Researcher: The target is Friend leukemia integration 1 transcription factor-like, from Amniota.

Target sequence: MTYNSYMDEKNGPPPPNMTTNERRVIVPADPTLWTQEHVRQWLEWAIKEYGLMEIDTSFFQNMDGKELCKMNKDDFLRGTSLYNTEVLLSHLSYLRESK

Starting binder: SSFVKELKEILKEFIKKEKEYKKKMKDYYKSKEYKKNQKQAKKFAKRLAKRVESEEGQKFILKFLKLAVKKGHYIFLGYVLNALKKELKIEIEN

Modeller: Every structure and binding effect here is a computed prediction, not a measurement.

Researcher: The first trial changes binder Ala41 to His, in helix 2, where the alanine rests against target Tyr83. Would that likely compromise the binder's hold?

Modeller: Yes, the predicted hold weakens. Histidine keeps the contact and adds a hydrogen bond to Tyr83, so the contacts don't explain the loss.

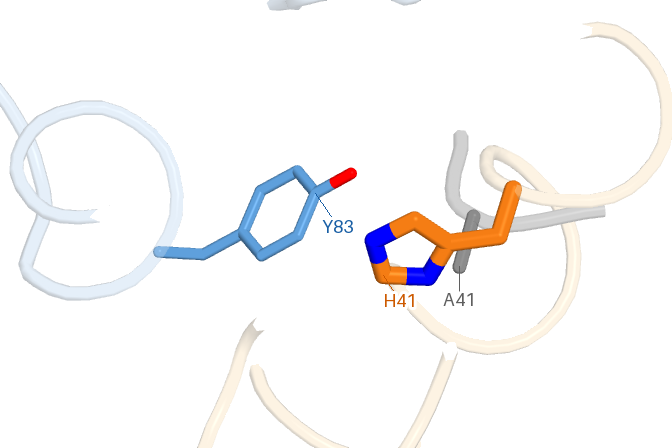
Ala41 to His beside target Tyr83, with the old side chain gray, the new one orange and target residues blue. The close-ups each come from a single predicted structure, whose polar contacts are dashed; the text counts only contacts that most of the models share.

Researcher: Back on the starting binder, take Arg47 to Lys and His73 to Leu. Arg47 makes a salt bridge and a backbone hydrogen bond with target Glu49; the loop residue His73 touches target Glu86, Leu89 and Ser90. How does the interaction change?

Modeller: It is predicted to diminish. Lysine keeps only the salt bridge, while leucine keeps all of histidine's neighbours. A greasy side chain may suit that partly polar patch poorly, but neither mutation is isolated.

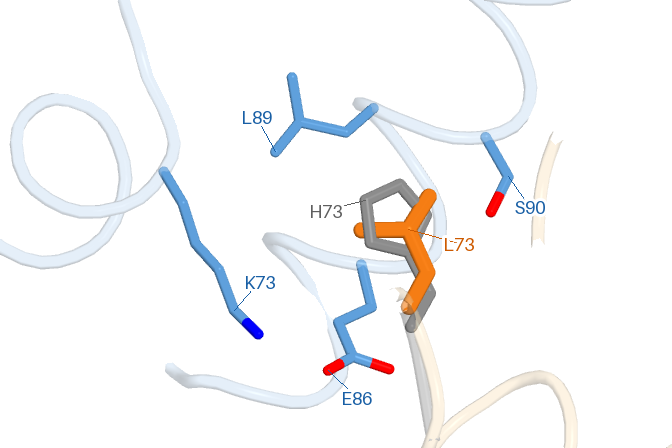
His73 to Leu near target Glu86, Leu89 and Ser90.

Researcher: Is binding better after Glu33 to Ala with Ala41 to Arg? Glu33, in a binder loop, hydrogen-bonds to the backbone of target Leu82, and Ala41 touches Tyr83.

Modeller: Better, by prediction, and this becomes the current lead. Ala33 makes no lasting contact, Arg41 lies against Tyr83, and binder Phe44 gains target Glu49 and Gly51. Arginine's flat, charged tip may suit an aromatic ring, though either mutation could be responsible.

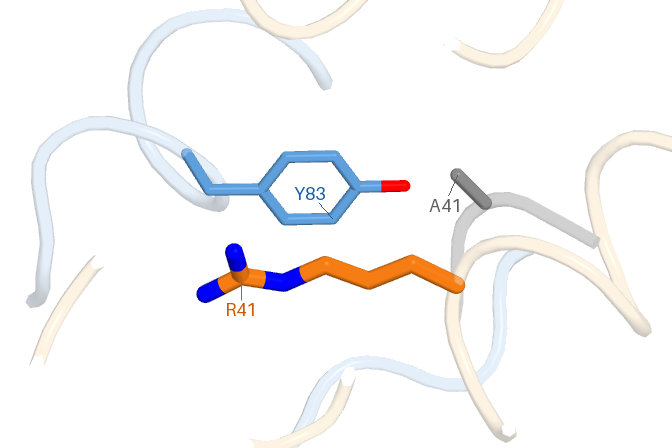
Ala41 to Arg beside target Tyr83.

Researcher: Binder Lys71, in helix 3, grazes target Ser93, and Tyr79, in helix 4, leans on target Tyr83. What follows from Lys71 to Leu with Tyr79 to Arg?

Modeller: Predicted binding becomes much weaker. Leu71 only brushes Ser90 and Ser93, and Arg79 hardly reaches Tyr83. Losing the contact between the two rings is one plausible cause.

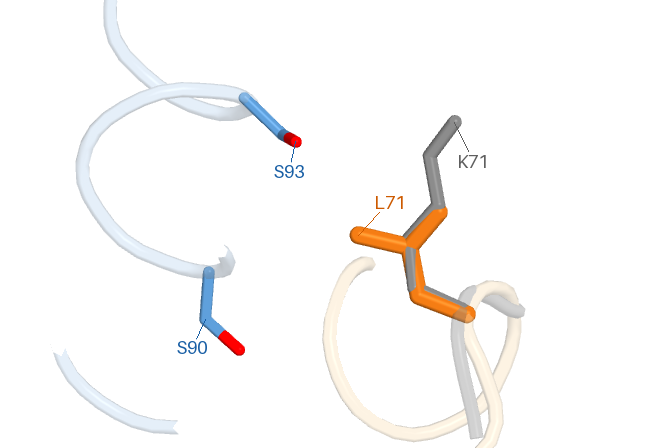
Lys71 to Leu near target Ser90 and Ser93.

Researcher: Up, down or flat for Arg51 to Met with Phe60 to Met? Binder Arg51 skims target Thr20 and Glu49, while Phe60, in helix 3, sits against target Tyr94.

Modeller: Sharply down in the prediction, and the binder shifts position. Met51 has no stable partner, and Met60 meets target Pro13 instead of Tyr94. The phenyl ring may have helped seat the binder.

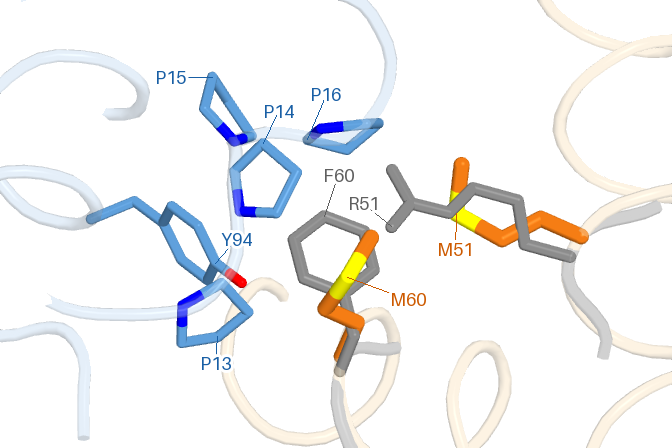
Arg51 to Met and Phe60 to Met, with the old binder overlaid on the new pose, near target Pro13 and Tyr94.

Researcher: Is Arg51 to Leu alone, replacing that light touch on Thr20 and Glu49, predicted to bind more strongly?

Modeller: No, it appears comparable, so the current lead stays. Leucine finds target Pro16 and Asn17. Arginine seems dispensable here, which points suspicion at position 60 in the previous trial.

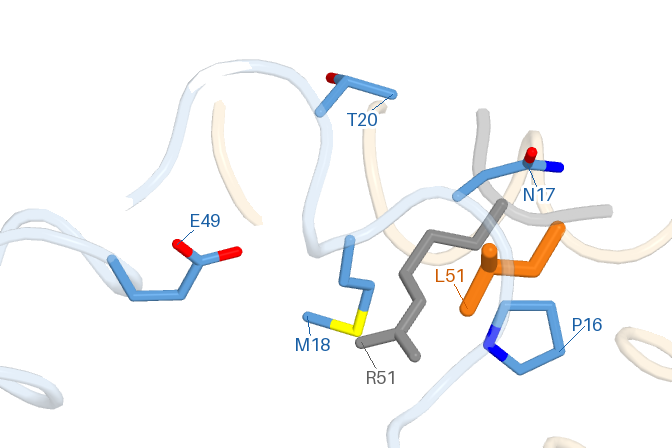
Arg51 to Leu near target Pro16, Asn17, Thr20 and Glu49.

Researcher: In binder helix 3, Glu56 has no regular target partner, while Phe64 covers target Ser90, His91 and Tyr94. Would Glu56 to Lys with Phe64 to His loosen the hold?

Modeller: Yes, it is expected to. Lys56 also finds no partner, and His64 loses His91. The smaller, more polar ring probably covers this stretch of helix less well, though the charge reversal could contribute.

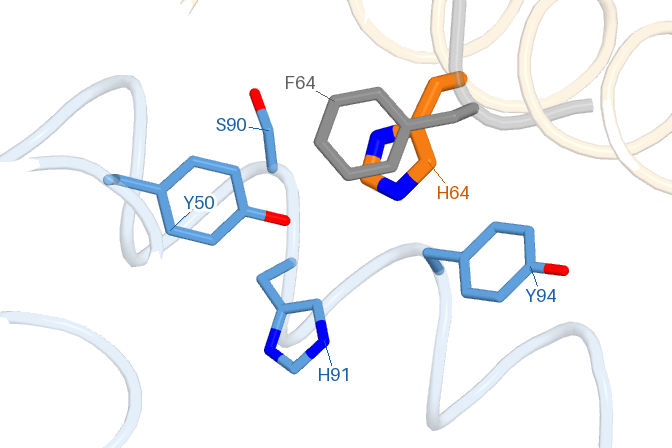
Phe64 to His beside target Ser90, His91 and Tyr94.

Researcher: How do Phe44 to Tyr and Phe60 to Ile alter the interaction? Binder Phe44, in helix 2, contacts target Glu49, Tyr50 and Gly51, and Phe60 contacts Tyr94.

Modeller: The modelled interaction is greatly diminished, and the binder moves. Tyr44 retains only Tyr50, while Ile60 touches Pro16 and Tyr94. This trial alone cannot apportion the loss.

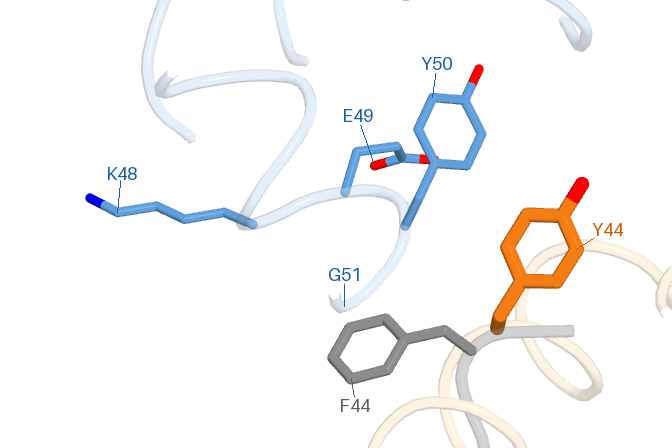
Phe44 to Tyr near target Glu49, Tyr50 and Gly51.

Researcher: Binder Lys63, in helix 3, touches target Tyr94 and hydrogen-bonds to Ser98 and the backbone of Glu97. Is binding better after Lys63 to Ser, or not?

Modeller: It is predicted to be better, and Ser63 joins the current lead. Serine keeps only Tyr94, but binder Lys71 gains a salt bridge with Glu97. Removing one long, positive side chain may free that glutamate for another.

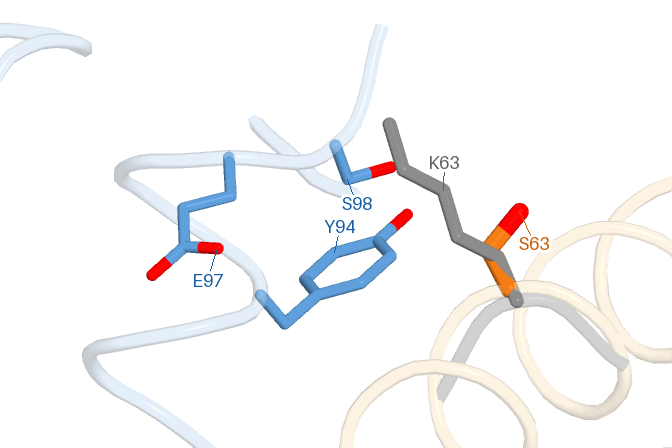
Lys63 to Ser near target Tyr94, Glu97 and Ser98.

Researcher: What consequence do Asn37 to Leu and Arg41 to Phe have? Asn37, in a binder loop, touches target Met53, and Arg41 lies on Tyr83.

Modeller: Computed binding becomes far weaker. The binder has no reliable placement, so the new contacts are unknown. Both mutations replace polar side chains with hydrophobic ones, which this region may tolerate poorly.

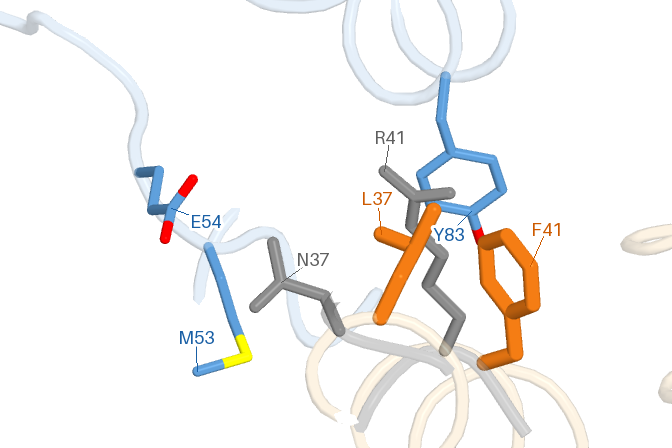
Asn37 to Leu and Arg41 to Phe, with target Met53, Glu54 and Tyr83.

Researcher: Up, down or flat for Asn37 to His with Arg47 to Gln? Binder Asn37 touches Met53, and Arg47, in helix 2, pairs with target Glu49.

Modeller: Predicted to go well down. His37 still meets Met53, but Gln47 scarcely reaches Glu49, and binder Phe44 and Leu48 lose contacts nearby. The lost salt bridge need not be the cause, since a ring at 37 could also disturb the loop.

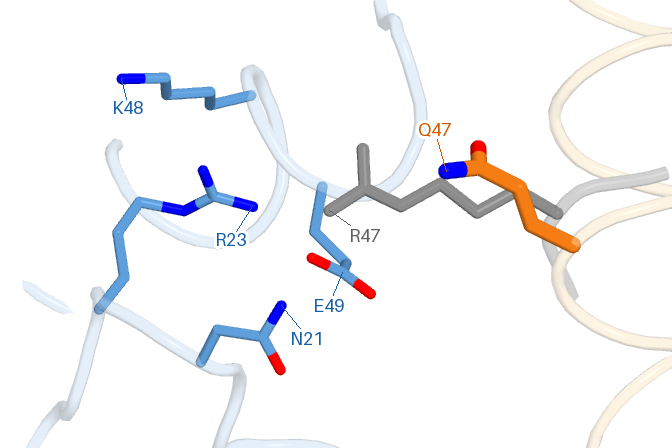
Arg47 to Gln near target Glu49.

Researcher: Is Phe44 to Tyr by itself predicted to bind more strongly? The binder's phenylalanine lies along target Glu49, Tyr50 and Gly51.

Modeller: Yes, it appears to, and Tyr44 enters the current lead. The ring stays against Glu49 and Tyr50 and gains a hydrogen bond to target His91. The added hydroxyl probably supplies a polar anchor while preserving aromatic packing.

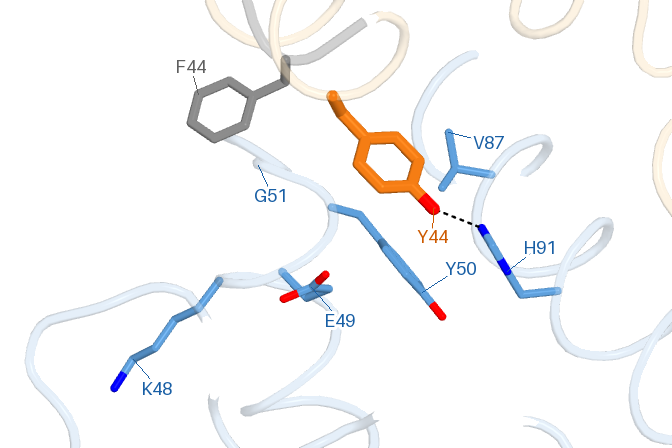
Phe44 to Tyr among target Glu49, Tyr50 and His91.

Researcher: Binder Arg41 and Tyr79 both contact target Tyr83. Would Arg41 to Gln with Tyr79 to Ala compromise the hold?

Modeller: Yes, severely in the model. Gln41 still touches Tyr83, but Ala79 loses it, and Tyr44's bond to His91 disappears. Tyr83 may need large side chains around it.

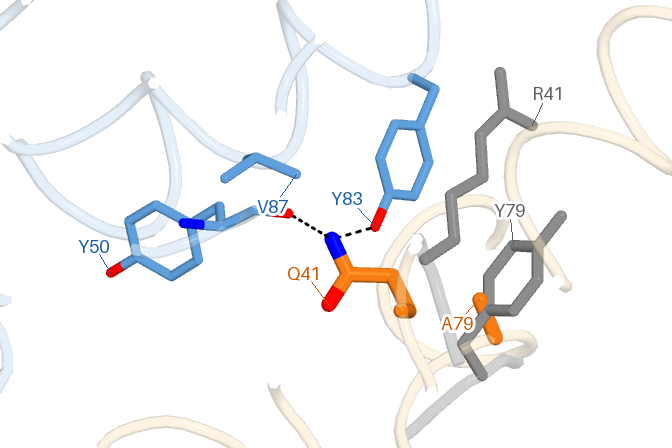
Arg41 to Gln and Tyr79 to Ala around target Tyr83.

Researcher: How does Arg47 to Leu alter the interaction? The binder's arginine holds target Glu49 by a salt bridge and a backbone hydrogen bond.

Modeller: The predicted strength is about unaltered, and the current lead stands. Leucine gives up both bonds and merely brushes target Thr20, while binder Gln40 gains a hydrogen bond to the backbone of target Gly51. The salt bridge seems expendable, making Asn37 to His the likelier cause of that earlier loss.

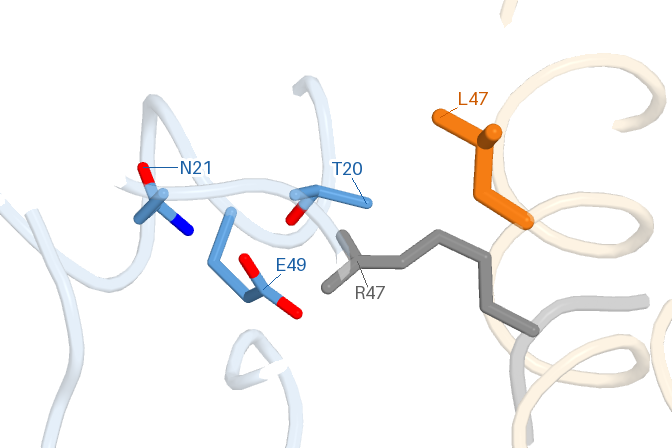
Arg47 to Leu near target Thr20 and Glu49.

Researcher: In binder helix 4, Phe76 contacts target Tyr83, Glu86, Val87 and Ser90, and Tyr79 contacts Tyr83. Is binding better after Phe76 to Tyr with Tyr79 to His?

Modeller: No, it is predicted to be worse. Both rings keep their partners, but Tyr44 loses its bond to His91 and Arg47 its bonds to Glu49. The local contacts offer no clear reason.

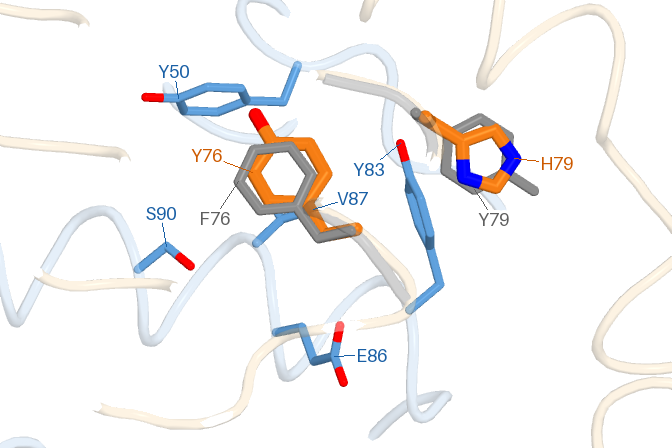
Phe76 to Tyr and Tyr79 to His near target Tyr83, Glu86, Val87 and Ser90.

Researcher: Binder Phe60 now touches target Tyr6 and Tyr94. What does Phe60 to Ile do on its own?

Modeller: Expected binding becomes much weaker. Isoleucine keeps Tyr94 but trades Tyr6 for Pro16, and Tyr44's bond to His91 is lost. A flat ring probably fits here better than an aliphatic chain, consistent with both earlier trials at this position.

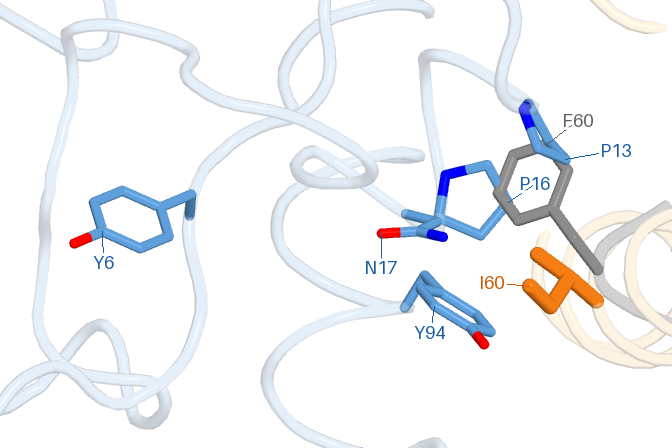
Phe60 to Ile near target Tyr6, Pro16 and Tyr94.

Researcher: Up, down or flat for Asn37 to Ile with Ile75 to Met? Binder Asn37 touches Met53; Ile75, in helix 4, contacts target Leu82, Tyr83 and Glu86.

Modeller: Far down, as modelled. Ile37 keeps Met53, and Met75 keeps a backbone hydrogen bond to Glu86 but no longer packs against it. Binder Lys36 also loses its salt bridge with target Glu54. Either mutation could be disturbing the fit.

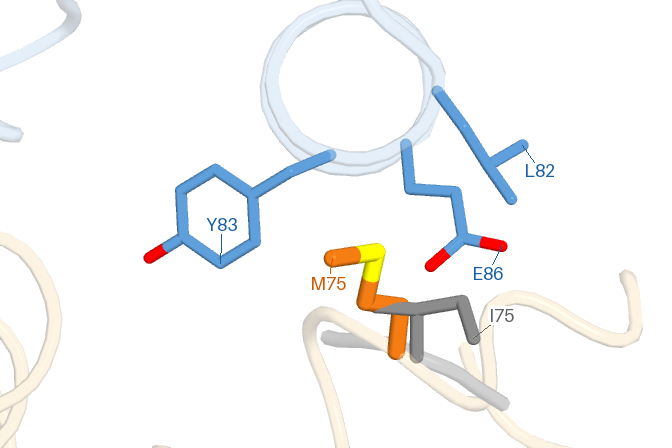
Ile75 to Met beside target Leu82, Tyr83 and Glu86.

Researcher: Is Arg41 to Gln with Arg51 to Tyr predicted to bind more strongly? Binder Arg41 rests on Tyr83, while Arg51 now has no consistent target contact.

Modeller: No, it appears to bind far more weakly. Tyr51 reaches target Pro16 and Asn17 and hydrogen-bonds to Glu49, but Gln41 loses Tyr83 and Tyr44 loses Glu49 and His91. The new contacts apparently cannot replace the old ones.

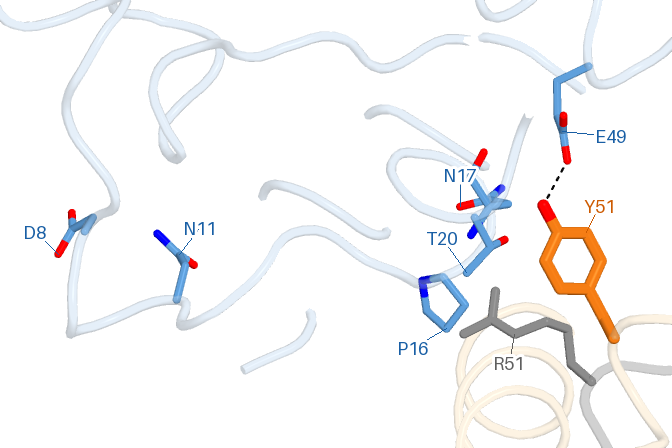
Arg51 to Tyr near target Pro16, Asn17 and Glu49.

Researcher: Which design is best overall?

Modeller: The one carrying Glu33 to Ala, Ala41 to Arg, Phe44 to Tyr and Lys63 to Ser. It is predicted to bind far better than the start, with a confidently modelled interface.

Final binder: SSFVKELKEILKEFIKKEKEYKKKMKDYYKSKAYKKNQKQRKKYAKRLAKRVESEEGQKFILSFLKLAVKKGHYIFLGYVLNALKKELKIEIEN

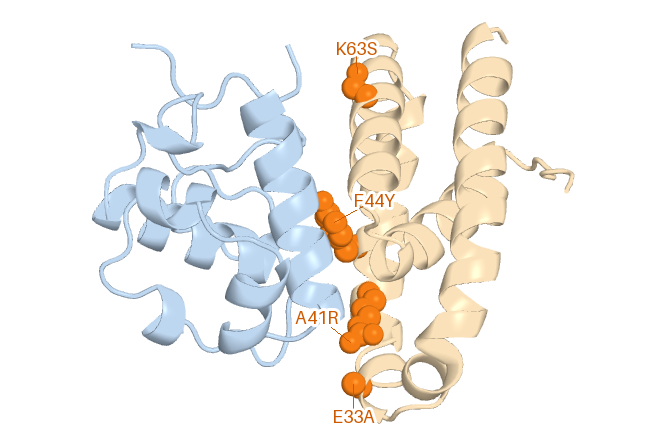
The final complex, with the target pale blue, the binder pale orange and the changed side chains as orange spheres.

Researcher: What does this target want from a binder?

Modeller: The predictions favor aromatic rings along the target helix from Tyr83 to Tyr94: binder Phe60 and Phe64 at Tyr94, Phe76 over Val87, Tyr79 on Tyr83, and Tyr44 reaching His91. Backbone hydrogen bonds from binder residues 74 to 76 hold target Glu86. A small serine at 63 is preferred to lysine, with Lys71 pairing with target Glu97, while positions 47 and 51 each tolerate leucine.

They argue against isoleucine at 60 and histidine at 41. Replacing Asn37, Arg41 or Tyr79 also always lowered predicted binding, although only in paired mutations, so keeping those three is the more tentative advice.